# Minibinder mutations against MoaD

The target was the molybdopterin synthase subunit MoaD from Acidiphilium.

Target sequence: MKILYFAWLRERIGHAEDTIDPPDSVTTIGEMTEYLAGLSPAHQRAFANRDAIKTALDQVFAPPETPLGDARELAYFPPFTGG

Starting binder: HMRRYVFQFPGATAEVLGYVLDEDLVAAVFFLLEDADGNEQQYYVSFKLELDEGDEDLSDDELELLVVAQARPKIAAFVARLQAQ

Predicted complex (target, then binder):
Amino acid sequence: MKILYFAWLRERIGHAEDTIDPPDSVTTIGEMTEYLAGLSPAHQRAFANRDAIKTALDQVFAPPETPLGDARELAYFPPFTGG
Amino acid sequence: HMRRYVFQFPGATAEVLGYVLDEDLVAAVFFLLEDADGNEQQYYVSFKLELDEGDEDLSDDELELLVVAQARPKIAAFVARLQAQ
């Protein structure tokens, strides 16, 4: 699965993407977020306020309880500019 | 708050919800898509924002307009691909 980081998440992590083969225990977006937060100190700092972060599977926004399923991409966004 | 941007496409309407942009000019633009049946879903498109020389002093409103203007063809292409599935 490709993990995409945008805006200040990308800047804090230091690269635009990761390729992750998640363990069997990681089945939802929220579980993947916890897994990614543990990958490095940069990931831990970038994901410190998880509630502010938005997620999309294959370009479709989805909440943390959403199963990863057969999705190819998971994208992470900080709060966006706009209403 | 953003201005309201709504794009009409064959069989669908897209309303821009917001965007993010980083120092490398990588943009992601968020939109709500409503199809002809009234189903709604939120998507994003991403692209590298193209700036003309001298654009470094854009106001927030000018930057917003530029981001949304460049997003429109990306959104159109995404909607067309989605509808072809």

All structures and binding changes described here were computed by a predictive model, and none was measured.

## 1. Positions 19 and 43

The first candidate changed the binder's Y to L at position 19 and Y to F at position 43. Y19 had packed against target T81 and shared a backbone hydrogen bond with it, while Y43 touched target V60.

The pair scored below the starting design, which remained the baseline. F43 still met V60, but L19 only grazed T81, so the lost hydrogen bond and packing were plausible causes.

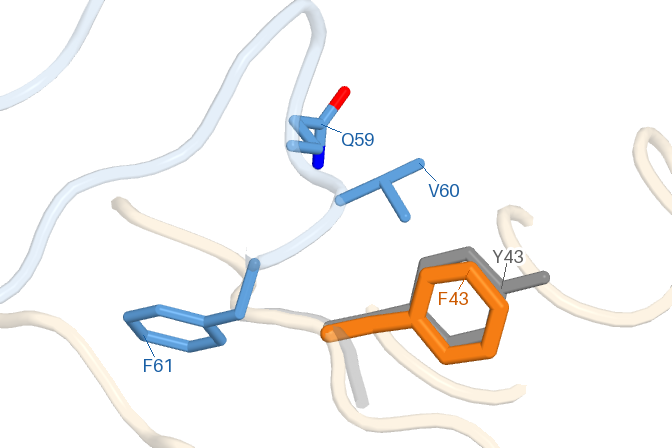
Y (gray) to F (orange) at binder position 43, with target Q59, V60 and F61 in blue. Each close-up shows one of several predicted models, with close polar atoms joined by dashes; only those that persist from model to model count as bonds in the text.

## 2. Positions 22 and 41

D to L at position 22 came with Q to K at position 41. D22 had formed a salt bridge with target R10, and Q41 lay against target V60.

By the model, this candidate was far less likely to bind, and it was dropped. It could not be placed reliably. Leucine cannot form the salt bridge, though either mutation may have been responsible.

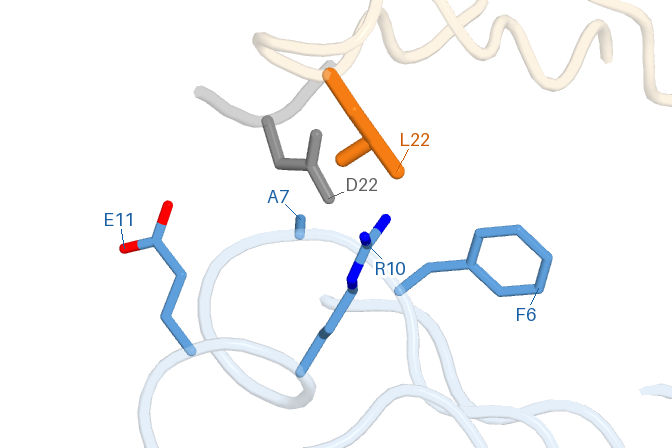
D to L at position 22, near target A7, R10 and E11.

## 3. Position 20

V to F at position 20 enlarged a strand residue that touched target A7, P78 and F80.

The modelled interface improved, and F20 entered the baseline. The ring kept those partners and reached target F77, which apparently outweighed lost contacts between binder M2 and target G82, and between binder V26 and target F6.

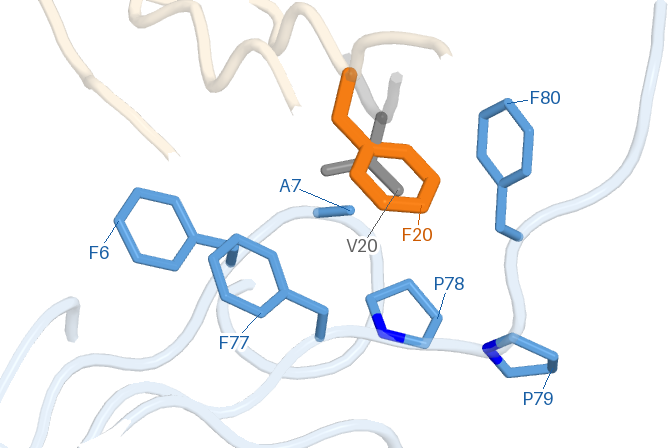
V to F at position 20, among target A7, F77, P78 and F80.

## 4. Position 43

Y to R at position 43 replaced the ring resting on target V60.

This was predicted to be very harmful and was discarded. No dependable pose emerged. Tyrosine and phenylalanine had both covered V60, so a charged side chain probably suited that nonpolar spot poorly.

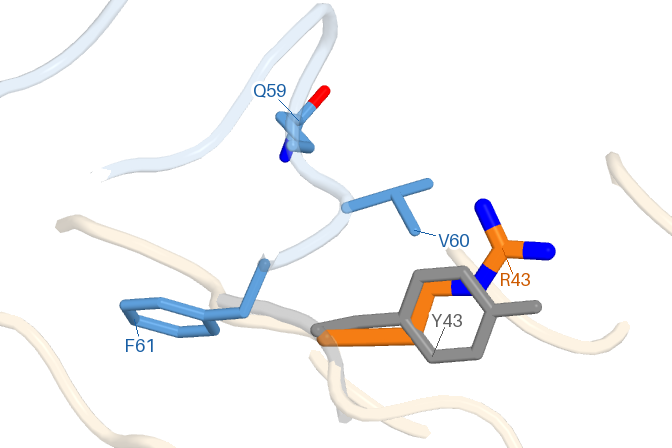
Y to R at position 43, beside target Q59, V60 and F61.

## 5. Positions 30 and 42

This candidate combined F to M at position 30 with Q to E at position 42. F30 had touched target F61, F77 and F80. Q42 met F61 through both packing and a backbone hydrogen bond.

It scored above the baseline, and both mutations were kept. M30 retained F61 and F80, while E42 preserved its predecessor's contacts and added a salt bridge to target K54. The charge pair, a more flexible fit among the rings, or both could have helped.

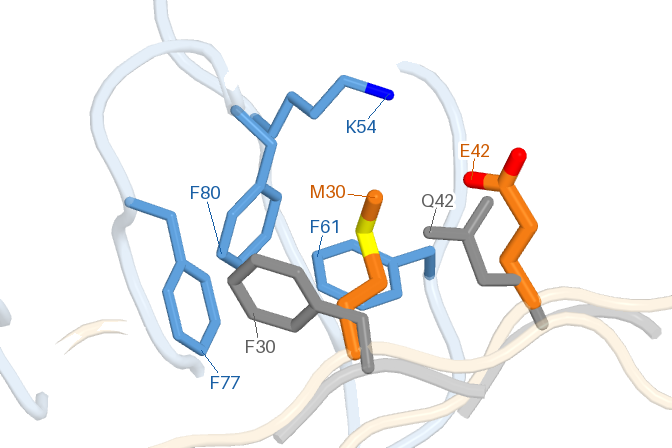
Q to E at position 42 and F to M at position 30, with target K54, F61, F77 and F80.

## 6. Position 46

S to D at position 46 altered a small strand residue lying against target F6.

The candidate scored far below the baseline and was set aside. Its placement was uncertain, but burying a carboxylate against an aromatic ring would likely be costly.

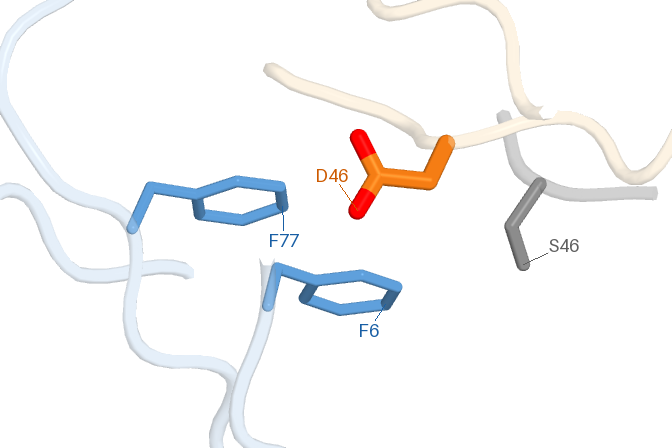
S to D at position 46, overlaid on the earlier pose beside target F6 and F77.

## 7. Position 23

E to R at position 23 reversed the charge of a loop residue that had no stable target contact in the baseline.

The modelled interface deteriorated sharply, so E23 stayed. R23 found no steady partner either, the binder shifted, and its A28 lost target F77. The local contacts did not explain so large an effect.

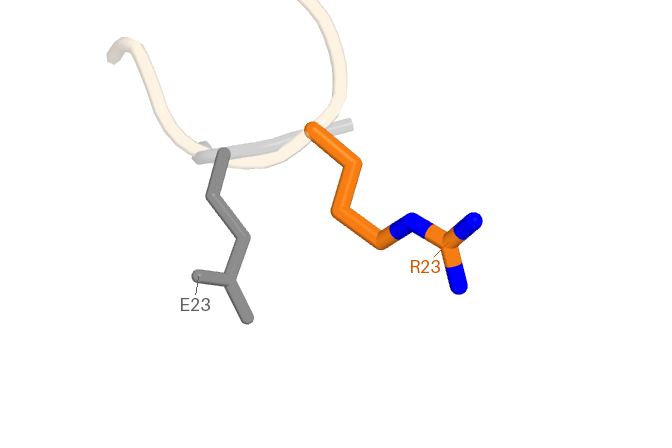
E to R at position 23, with the old binder overlaid on the new pose and no target residue near enough to draw.

## 8. Position 30

M to E at position 30 put an acid where methionine had touched target F61 and F80.

The mutation was predicted to be harmful and was not kept. E30 held both contacts and gained a salt bridge to target K54. That pairing probably failed to repay the cost of stripping water from a charge beside two rings.

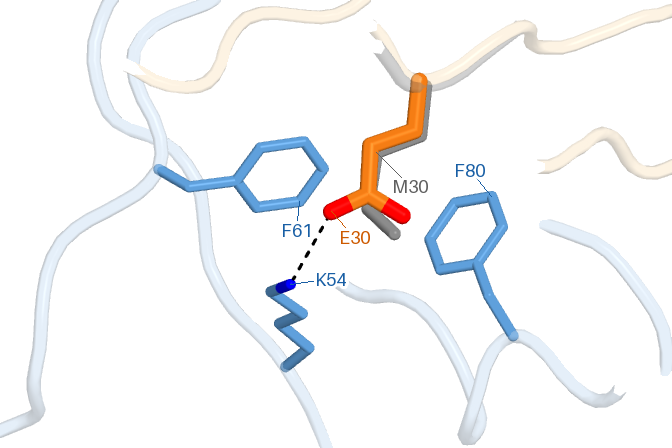
M to E at position 30, with target K54, F61 and F80.

## 9. Positions 2 and 28

M to L at position 2 accompanied A to V at position 28. M2, in a loop, had only brushed target G83, whereas A28 sat on a strand against target F6 and F77.

Binding became much less likely by the model, and the baseline stood. L2 had no lasting contact, and V28 added target F80. The branched valine may have crowded the aromatic patch, but its effect was not isolated.

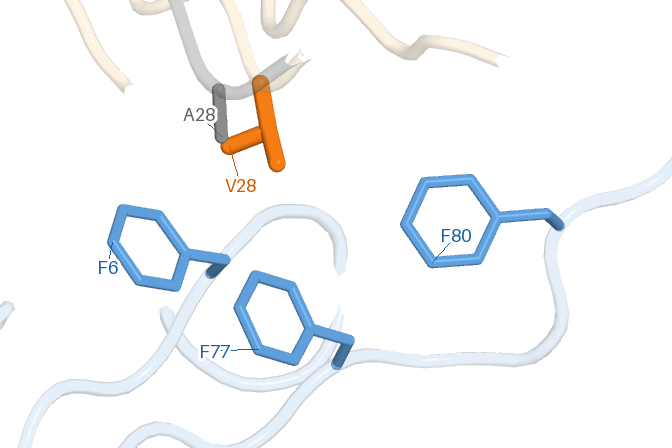
A to V at position 28, facing target F6, F77 and F80.

## 10. Positions 2 and 20

M to L at position 2 was next paired with F to M at position 20. M2 had grazed target G83, and F20 contacted target A7, F77, P78 and F80.

This pair scored below the baseline and was dropped. The binder took a different pose, with L2 against target D58, Q59 and E73, and M20 against target F61. These contacts seemed a poor exchange for those of F20.

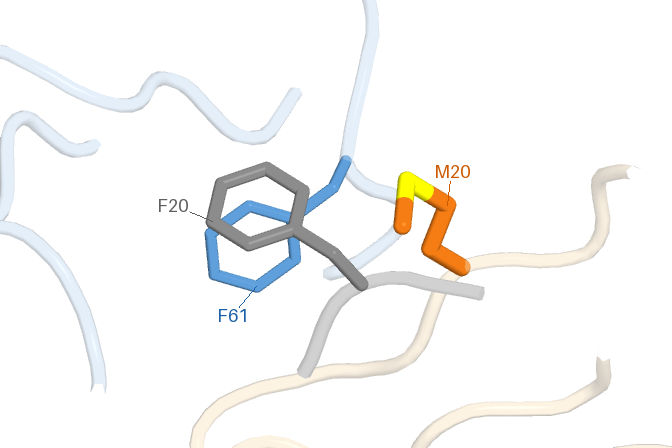
F to M at position 20 near target F61, with the old binder overlaid on the new pose.

## 11. Position 20

F to M at position 20 was tested alone, removing the ring that met target A7, F77, P78 and F80.

The modelled interface deteriorated, and F20 was retained. M20 again lay against target F61 in a different pose, so this mutation sufficed to move the binder. A long, flexible side chain may have anchored the original site less precisely.

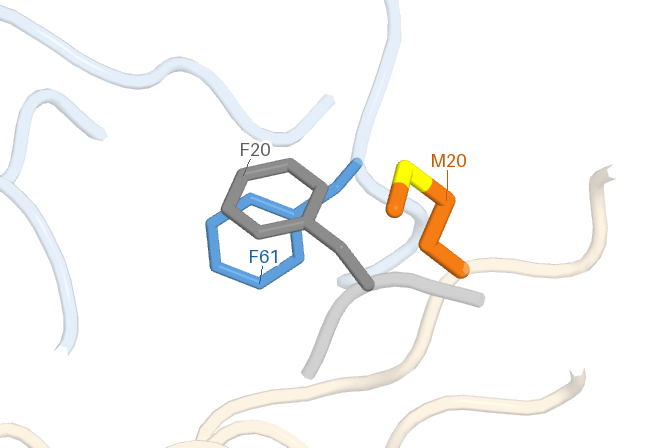
F to M at position 20 alone, beside target F61, with the old binder superimposed on the new pose.

## 12. Positions 20 and 44

F to Y at position 20 came with Y to N at position 44. F20 had covered target A7, F77, P78 and F80. Y44 had touched target F6, A56, Q59, F61, A75 and F77, with backbone hydrogen bonds to Q59.

The combination was predicted to be very harmful and was discarded. There was no trustworthy pose. Losing the broad packing of Y44 was a likely cause, although the added hydroxyl at position 20 could have contributed.

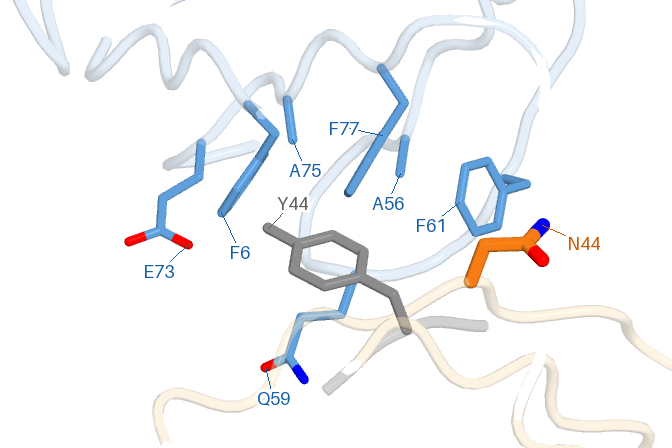
Y to N at position 44, overlaid on the earlier pose among target F6, A56, Q59, F61, A75 and F77.

## 13. Positions 30 and 78

The mutations were M to R at position 30 and F to A at position 78. M30 had met target F61 and F80, and F78 reached target Q59 from the binder's helix.

The candidate fell far below the baseline, and neither mutation was kept. R30 still touched both rings, but A78 lost Q59. A positive charge near target K54 and the missing helix contact were both possible penalties.

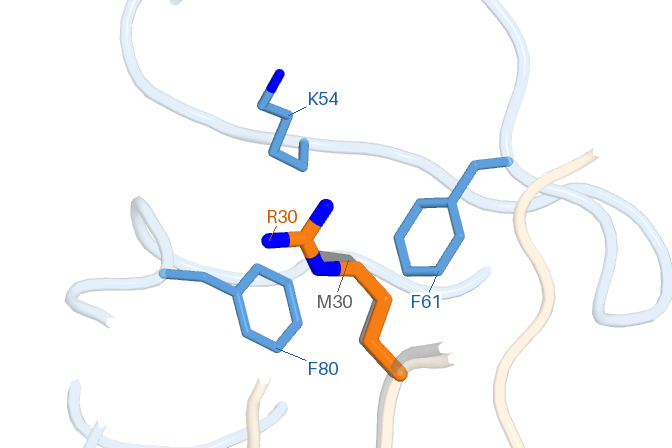
M to R at position 30, beside target K54, F61 and F80.

## 14. Positions 30 and 44

M to N at position 30 joined Y to I at position 44. M30 had rested on target F61 and F80, while Y44 spanned target F6, A56, Q59, F61, A75 and F77.

The model made this candidate far less likely to bind, leaving the baseline unchanged. N30 kept its partners. I44 retained Q59, including the hydrogen bonds, and F77, and gained F80, but lost the rest. Binder A28 also left target F6 and F77. New contacts from binder M2, F20 and V26 apparently could not replace this central packing.

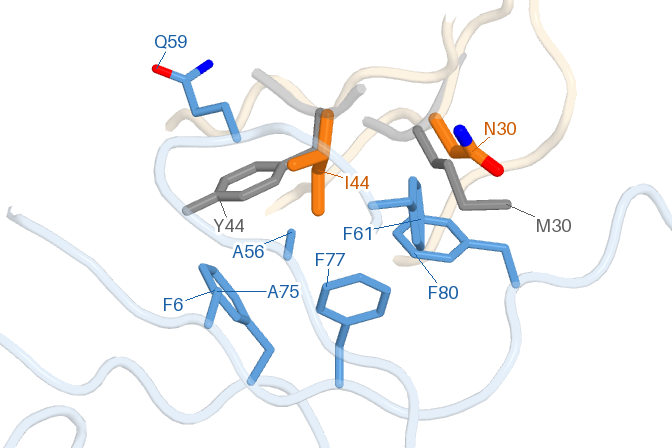
Y to I at position 44 and M to N at position 30, with target F6, Q59, F61, F77 and F80.

## 15. Positions 20 and 78

F to N at position 20 was combined with F to M at position 78. F20 had lain against target A7, F77, P78 and F80, and binder F78 against target Q59.

The pair was predicted to be helpful and became the baseline. N20 gave up F77 but hydrogen-bonded to the backbone of target P79, while M78 kept Q59. Binder Y19 regained its packing and backbone bond with target T81, and binder M2 regained target G82. A directional bond may have positioned this target loop better than bulk did, though neither mutation was tested alone.

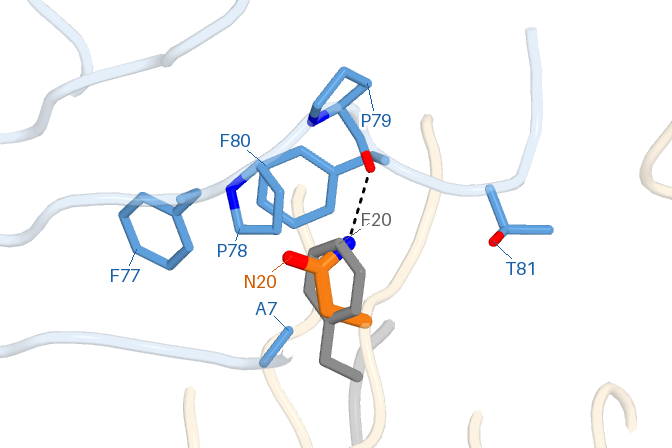
F to N at position 20, with target A7, P78, P79, F80 and T81.

## 16. Positions 17 and 41

L to I at position 17 accompanied Q to M at position 41. L17 had lightly brushed target T81 and G82, and Q41 touched target V60.

The result scored below the baseline and was not adopted. I17 remained peripheral, now also grazing target G83, and M41 still met V60. These similar contacts left the decline unexplained.

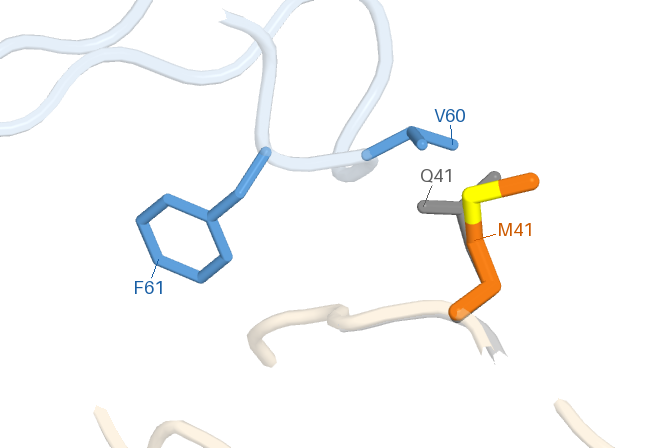
Q to M at position 41, next to target V60 and F61.

## 17. Position 30

M to F at position 30 restored the starting residue where methionine now touched target K54, F61 and F80.

The modelled interface deteriorated greatly, so M30 stayed. F30 traded K54 for target F77, and binder D22, E23 and D24 lost contacts with target A7, E11 and R10, respectively. The rigid ring may have nudged that binder segment away from the target.

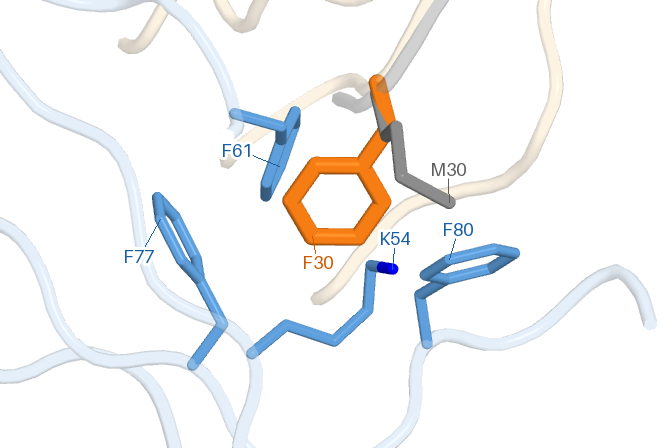
M to F at position 30, among target K54, F61, F77 and F80.

## The final design and what the predictions favored

Candidate 15 was the best overall, scoring far above the start with a confidently predicted interface. It carried N20, M30, E42 and M78.

Final binder: HMRRYVFQFPGATAEVLGYNLDEDLVAAVMFLLEDADGNEQEYYVSFKLELDEGDEDLSDDELELLVVAQARPKIAAMVARLQAQ

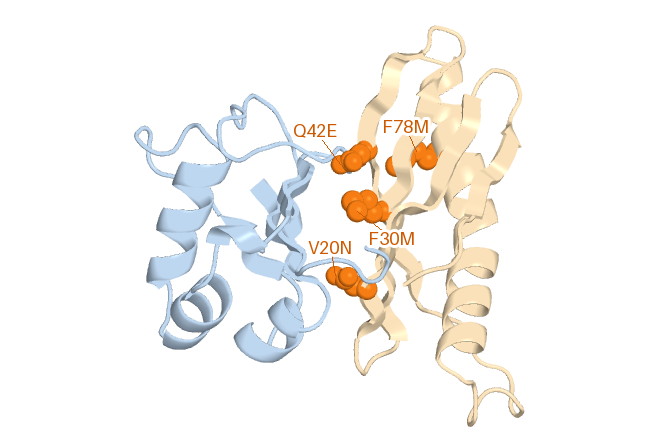
The final complex, with the target pale blue, the binder pale orange and side chains that differ from the start as orange spheres.

The predictions favored a binder sheet that covered target F6, F61, F77 and F80, held by backbone hydrogen bonds from positions 19, 42 and 44 to target T81, F61 and Q59. On the binder, the preferred arrangement was a broad tyrosine at 44, flexible methionine at 30, small uncharged residues at 28 and 46, and an aromatic ring at 43. Position 20 did well with phenylalanine and, alongside M78, better with a hydrogen-bonding asparagine. At the edge, binder D22 and D24 paired with target R10. Binder E42 was retained, although its salt bridge to target K54 was absent from the final model.

The predictions disfavored charge at 30, arginine at 23 or 43, aspartate at 46, methionine at 20 and candidates that removed the ring at 44. They also disfavored phenylalanine at 30 in the final setting, suggesting that this aromatic patch rewarded fit more than bulk.